The surface this nanobody covers on its target, a Rap1a immunity protein domain-containing protein from Pseudomonadota, is almost entirely helical. It mixes tyrosines and aliphatic side chains with both acidic and basic residues, and all three of the binder's CDR loops reach it. All structures and effects described here come from computational assessment of the interface, with nothing measured experimentally.

Target sequence: MLVAITLSSCSVANENFIHVPEGESQRMTAENRSMTTETLLTAYMNTNVEQRRLAEMYVIGVLDSTEGESWCGFKIASPDAIQEQVYIALKKGIKKSPKKRASIVITSHLTELLPCKDTQ

Starting nanobody: QGQLVESGGGLVQPGGSLRLSCADAGDTSSVFFMAWYRQAPGKERELVARIFFDDDIQYADFVKGRFTISRDNAKSTLYLQMNSLKPEDTAMYYCARDKGLFSPKIYWGQGTRVTVSA

This is the structural model for those sequences.
Amino acid sequence: MLVAITLSSCSVANENFIHVPEGESQRMTAENRSMTTETLLTAYMNTNVEQRRLAEMYVIGVLDSTEGESWCGFKIASPDAIQEQVYIALKKGIKKSPKKRASIVITSHLTELLPCKDTQ
Amino acid sequence: QGQLVESGGGLVQPGGSLRLSCADAGDTSSVFFMAWYRQAPGKERELVARIFFDDDIQYADFVKGRFTISRDNAKSTLYLQMNSLKPEDTAMYYCARDKGLFSPKIYWGQGTRVTVSA
């Protein structure tokens, strides 16, 4: 007696959406502890303002935690130039491996483009 | 600070064509993307097409090759060529400008009405 099993796209959460818990905290799990390249790029390009703000905060966090260590560019590249390179990195990354961690894709691209200069 | 001004909307029969224009009278410096959105009565605003700073173009699935986005940077004007129009395309069409991730506000025009009916 199969009367009731219709899955509606409206009742399934958008899997390419950055989720922020409201109210009770979600536990970190293996499935929700990292940001994929496709999820970040989708949010980056979203018309939903909250998704874009979440993408911005993620990107700022990656840049802040890696500049001066993995890559060096805040002194020589404008914010506009850096965000364009982030977009280029994600676009290239999604073609190769859409599930790869976005922070790695961004940092690898910036390390190649703007390596830190060794000093003694 | 600029203002986006759309034009070219109107009443057209099914199968007809319209060309929308969006004049950007403001800052002509770099823009991350420009886009066309639409909103039918009682529905949420949805992306139709956008063009990025590197001329990469993205269309919504419902476009299915019927619309073409383009821009003329010398005139600071964005275009949407709409062919094979259907009654489902009836909506207010909005031009949008995004200056980049670190300038998070999307700037909207006032819209131009497109009505597709017999």

Each step mutates the incumbent, the best design so far.

## Step 1: F53→Y

The binder's F53, in CDR2, rests against target residues E84, Y87 and I88. With tyrosine here, the design is a poorer predicted binder. It cannot be placed on the target reliably, so the cause is uncertain, but the added hydroxyl may be hard to accommodate.

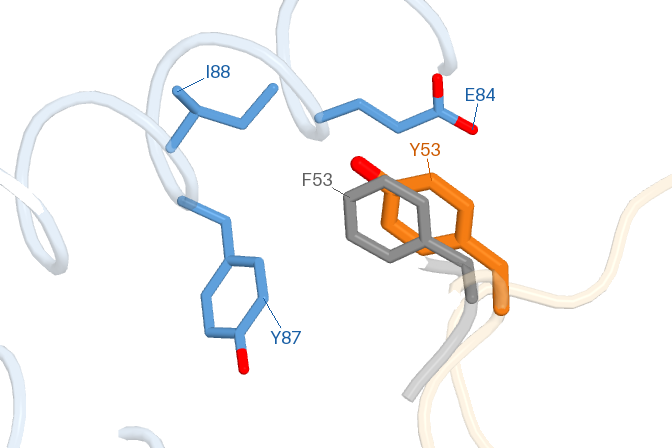
F53→Y beside target E84, Y87 and I88, with the old side chain gray, the new one orange and target residues blue. These views use one predicted model apiece and draw its polar contacts as dashes; the discussion ignores those that don't recur across predictions.

## Step 2: I106→E

In CDR3, I106 leans on the target's R52. Glutamate leaves predicted affinity about the same and is not kept. It forms a salt bridge with R52, but binder D98 now sits near the like-charged target E56, which may offset the gain.

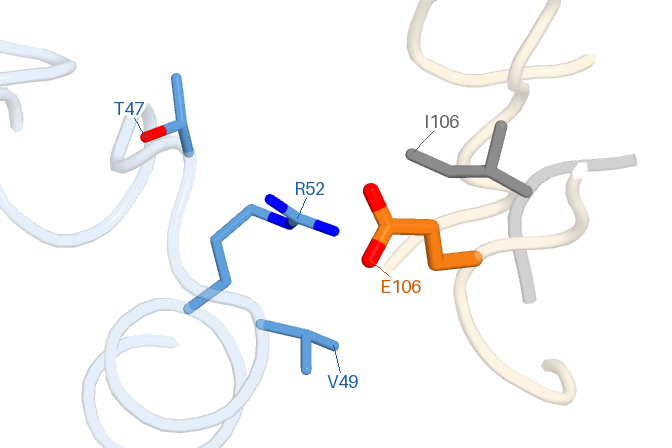
I106→E with target T47, V49 and R52.

## Step 3: D56→R

D56 in CDR2 makes a hydrogen bond to target Y87 and a salt bridge with target K91. Computed binding goes down sharply with arginine, and no dependable pose emerges. Reversing the charge probably trades attraction to the lysine for repulsion.

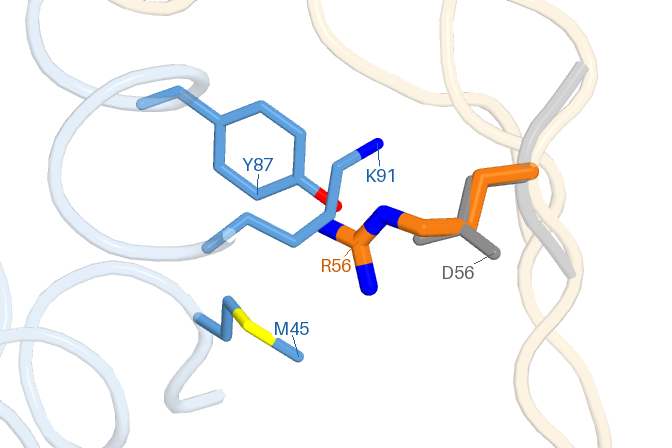
D56→R laid onto the earlier pose, near target M45, Y87 and K91.

## Step 4: F33→D

F33 in CDR1 only grazes the target's R52. The modelled interface deteriorates badly with aspartate, leaving the binder's placement uncertain. So light a contact does not explain the loss; perhaps the ring supports the binder's own loops.

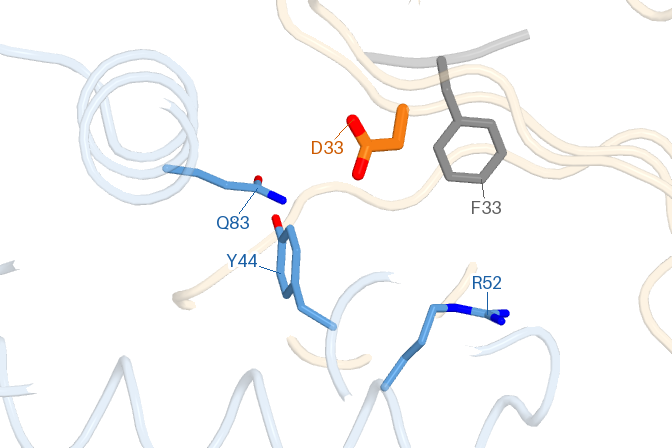
F33→D with target Y44, R52 and Q83.

## Step 5: F52→R

The ring of F52, in CDR2, lies against target M45 and Y87. Arginine makes a far poorer predicted binder, without a trustworthy pose. It likely gives up nonpolar packing while bringing positive charge near the target's K91.

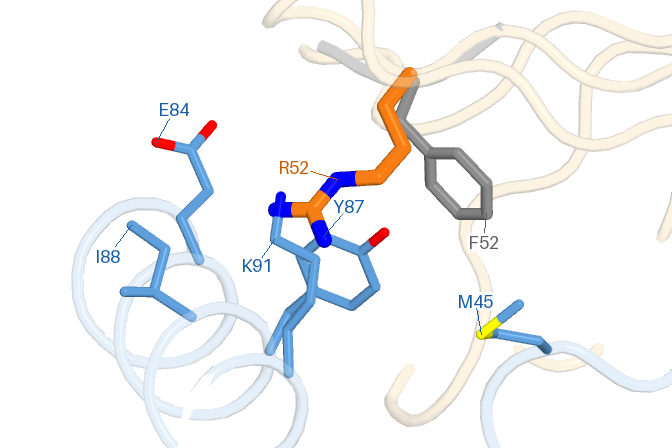
F52→R laid onto the earlier pose, among target M45, E84, Y87, I88 and K91.

## Step 6: F32→P

F32 in CDR1 touches two target tyrosines, Y44 and Y87. Predicted affinity decreases with proline. No clear pose is available, but proline has much less surface to offer those rings and may also bend the loop.

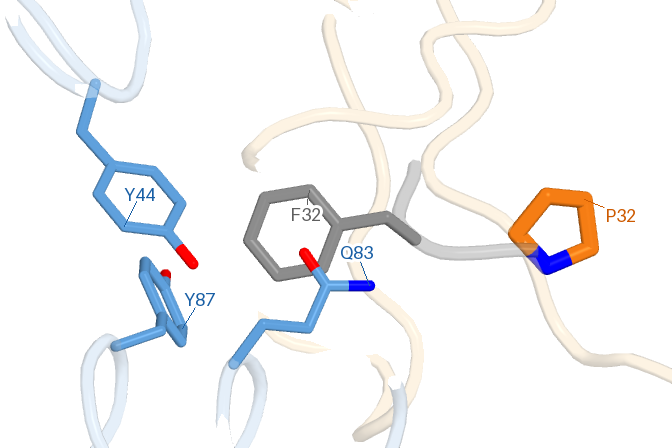
F32→P laid onto the earlier pose, beside target Y44, Q83 and Y87.

## Step 7: F52→R/D56→Y

Binder F52 contacts target M45 and Y87, while binder D56 bonds to Y87 and K91. The modelled interaction gets much weaker when both change, and the pose is unresolved. F52→R was already damaging alone, so we learn only that tyrosine at 56 does not rescue it.

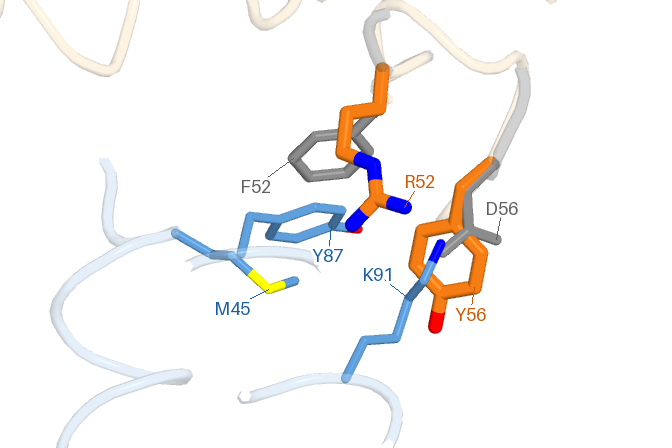
F52→R/D56→Y laid onto the earlier pose, with target M45, Y87 and K91.

## Step 8: G100→W

G100 in CDR3 brushes target R52 and Q83. Computed binding holds roughly steady with tryptophan, so the starting design remains the incumbent.

The new ring reaches target Y44, Q83, E84 and Y87. Meanwhile, binder D56 loses its hydrogen bond to Y87, and binder F53 and L101 each lose some packing. The gains and losses appear to cancel.

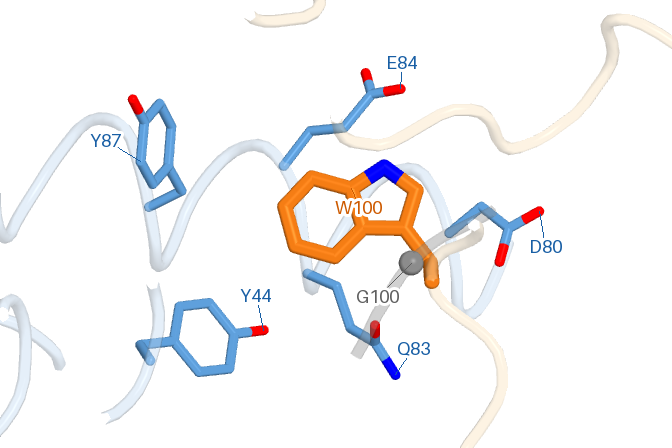
G100→W among target Y44, D80, Q83, E84 and Y87.

## Step 9: F102→W

F102 in CDR3 sits against target I60, P79 and Q83. The modelled interface improves with tryptophan, and this design becomes the incumbent.

W102 keeps the I60 and P79 contacts, reaches target L63 and hydrogen-bonds to the backbone of P79. Nearby, binder P104 gains contacts with target R52 and R53. The indole probably suits this site because it combines a larger nonpolar face with an NH donor that phenylalanine lacks.

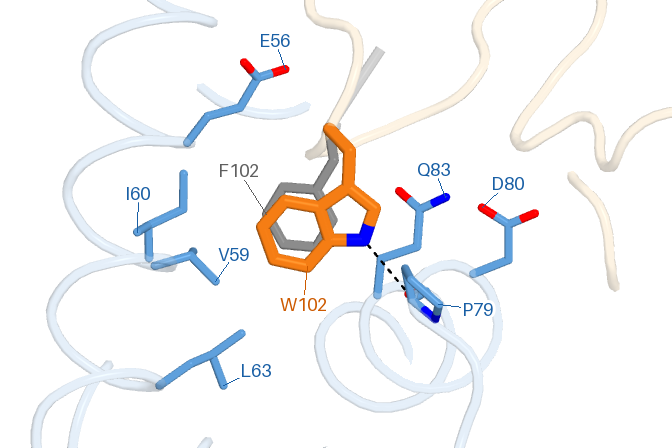
F102→W with target E56, V59, I60, L63, P79, D80 and Q83.

## Step 10: S103→D/I106→E

In the incumbent's CDR3, S103 has no lasting target contact, and I106 now only skims target R52. Predicted affinity increases with the pair, and both are carried forward.

The pose shifts: E106 meets target V49, while D103 still has no steady partner. Binder D98 gains a salt bridge with target R53, and binder F33 settles against R52, although packing on target M45, T47 and I88 is reduced. A more acidic loop may suit the two arginines. Neither mutation can take sole credit, since I106→E alone was neutral in an earlier background.

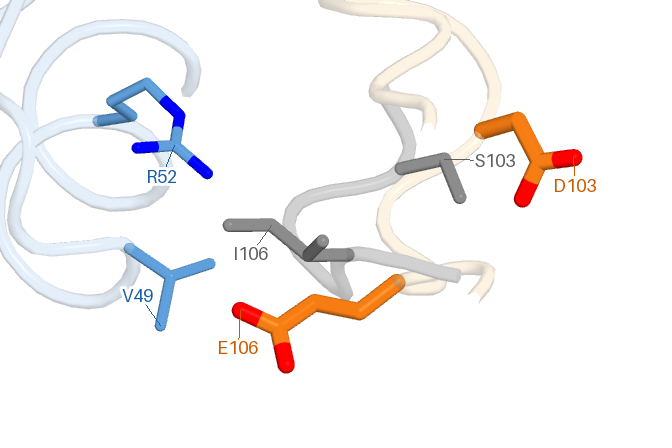
S103→D/I106→E near target V49 and R52, with the old binder laid onto the new pose.

## Step 11: K99→T

K99 in CDR3 hydrogen-bonds to target Q83 through its backbone. With threonine, computed binding goes down steeply. T99 hardly reaches Q83, and binder P104 loses a backbone hydrogen bond to target R53, despite some new packing elsewhere. Threonine branches close to the main chain and may disfavor the loop shape these bonds need.

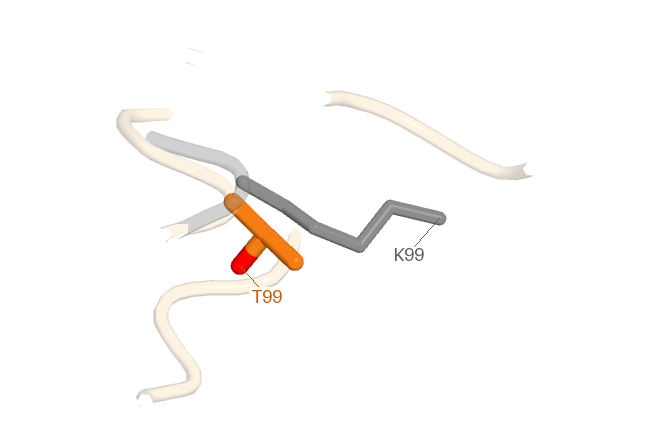
K99→T, with no target residue close enough to be drawn.

## Step 12: F52→D

In the current pose, binder F52 rests on target M45. The modelled interaction gets weaker with aspartate, so phenylalanine stays.

D52 gains a hydrogen bond to target Y87 and a salt bridge with K91, but the binder shifts, and its S30 and F33 lose their packing on target D80 and R52, respectively. Attractive local bonds apparently do not repay the loss of the ring and the rearrangement.

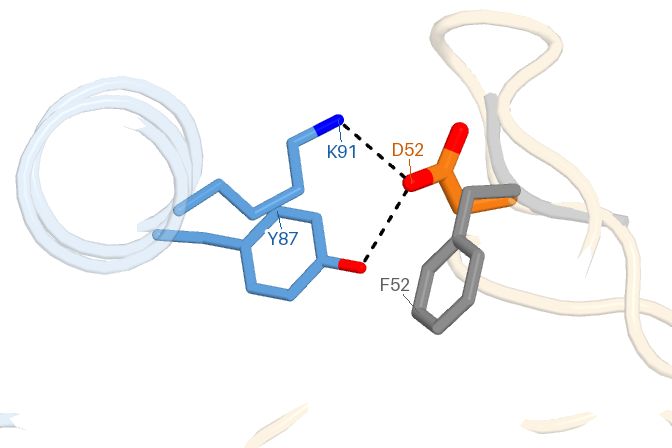
F52→D beside target Y87 and K91, with the old binder laid onto the new pose.

## Step 13: F53→I

Binder F53 now contacts target E84 and Y87. Isoleucine gives a better predicted binder and joins the incumbent.

I53 keeps the E84 contact, while its neighbor D54 gains packing against both E84 and Y87, and binder W102 reaches target I82. Taken with the tyrosine result, this suggests that space is limited and a smaller side chain lets CDR2 sit closer.

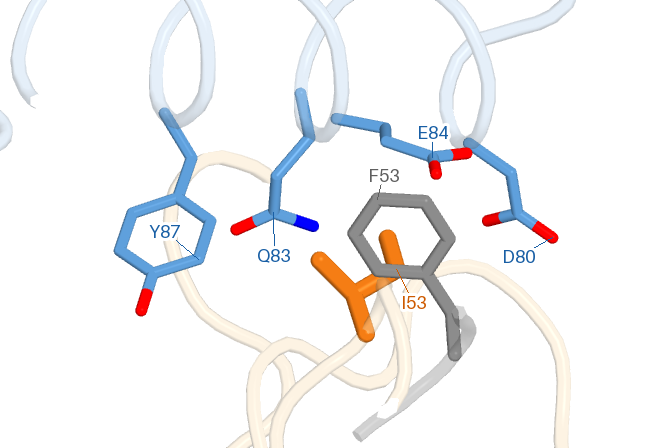
F53→I with target D80, Q83, E84 and Y87.

## Step 14: D98→Y

D98 in CDR3 forms salt bridges with target R52 and R53 but lies close to the target's acidic E56. Predicted affinity is essentially unchanged with tyrosine, and the incumbent stands.

In a shifted pose, Y98 lies against R52 and E56 and hydrogen-bonds to the latter, while binder K99 pairs with target D80. These contacts, plus relief from repulsion, may balance the lost salt bridges.

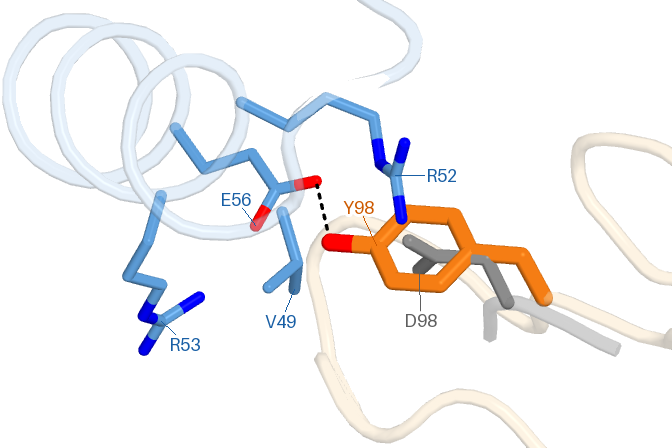
D98→Y with target V49, R52, R53 and E56.

## Step 15: D56→M/D98→Q

Binder D56 bonds to target Y87 and K91, and binder D98 to target R52 and R53. When both become neutral, the modelled interface deteriorates severely and no reliable pose remains. Losing salt bridges at two sites is a plausible cause, though the mutations' shares cannot be separated.

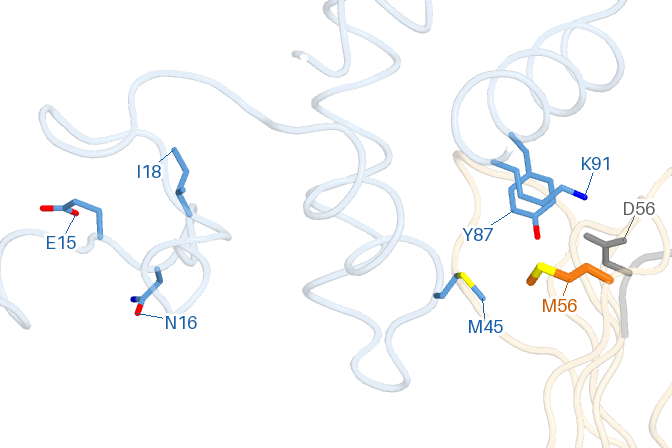
D56→M with target E15, N16, I18, M45, Y87 and K91.

## Step 16: G100→K

Binder G100 now makes only glancing contact with target R53, E56 and Q83. Predicted affinity decreases greatly with lysine, and the binding geometry is uncertain. Tryptophan was tolerated earlier, so size alone is an unlikely explanation; positive charge near R53 may be the problem.

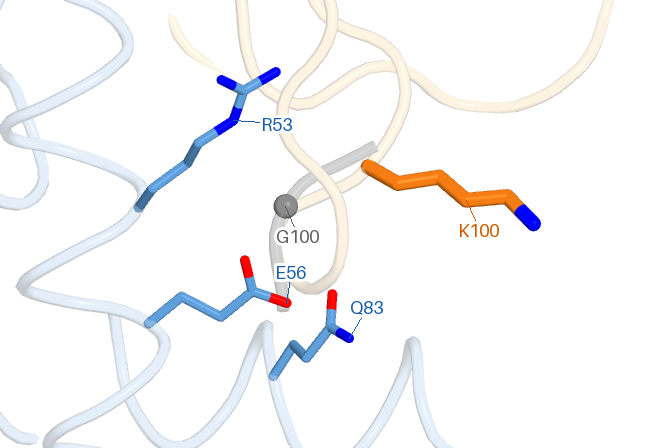
G100→K beside target R53, E56 and Q83.

## Step 17: K99→G

Binder K99 still engages target Q83 through a backbone hydrogen bond. Computed binding goes up with glycine, and the mutation is kept.

The bond survives, and binder F32 gains contact with Q83. Binder P104 exchanges its hydrogen bond to target R53 for packing, while W102 loses touch with target I82. This position seems to work through its main chain, which glycine may free and threonine may constrain.

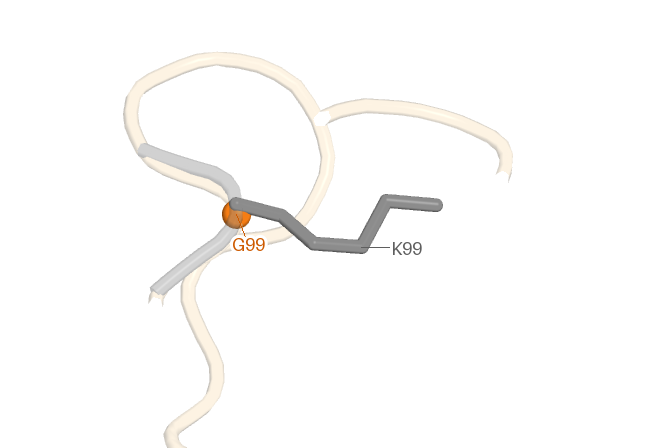
K99→G, with no target residue near enough to appear.

## What this target wants

The best design carries F53→I/K99→G/F102→W/S103→D/I106→E. It is a far better predicted binder than the start, and its interface is modelled with confidence.

Final sequence: QGQLVESGGGLVQPGGSLRLSCADAGDTSSVFFMAWYRQAPGKERELVARIFIDDDIQYADFVKGRFTISRDNAKSTLYLQMNSLKPEDTAMYYCARDGGLWDPKEYWGQGTRVTVSA

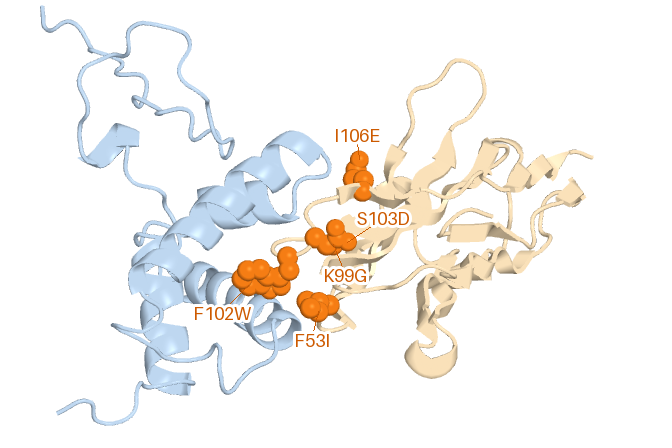
The whole final complex, with the target pale blue, the binder pale orange and side chains that differ from the start as orange spheres.

The predictions favor a hydrophobic core of contacts. In CDR3, L101 lies against target Y44, V59 and I60, and tryptophan at 102 both covers target L63 and P79 and bonds to the P79 backbone. Binder positions 32, 33 and 52 do best with their phenylalanines among the residues tried, together covering target Y44, M45, R52 and Y87. At binder position 53, compact isoleucine is preferred to an aromatic ring, and at 99, glycine is favored, its backbone joining that of L101 in bonding to target Q83.

Around this core, the models favor acidic binder residues facing the target's basic ones: D54 and D56 at K91, D98 at R52 and R53, and E106 at R52. Position 98 also accepts tyrosine. The predictions argue against introducing positive charge at binder positions 52, 56 or 100, against threonine at 99, and against replacing the rings with proline at 32 or aspartate at 33 or 52, even where a new salt bridge is on offer.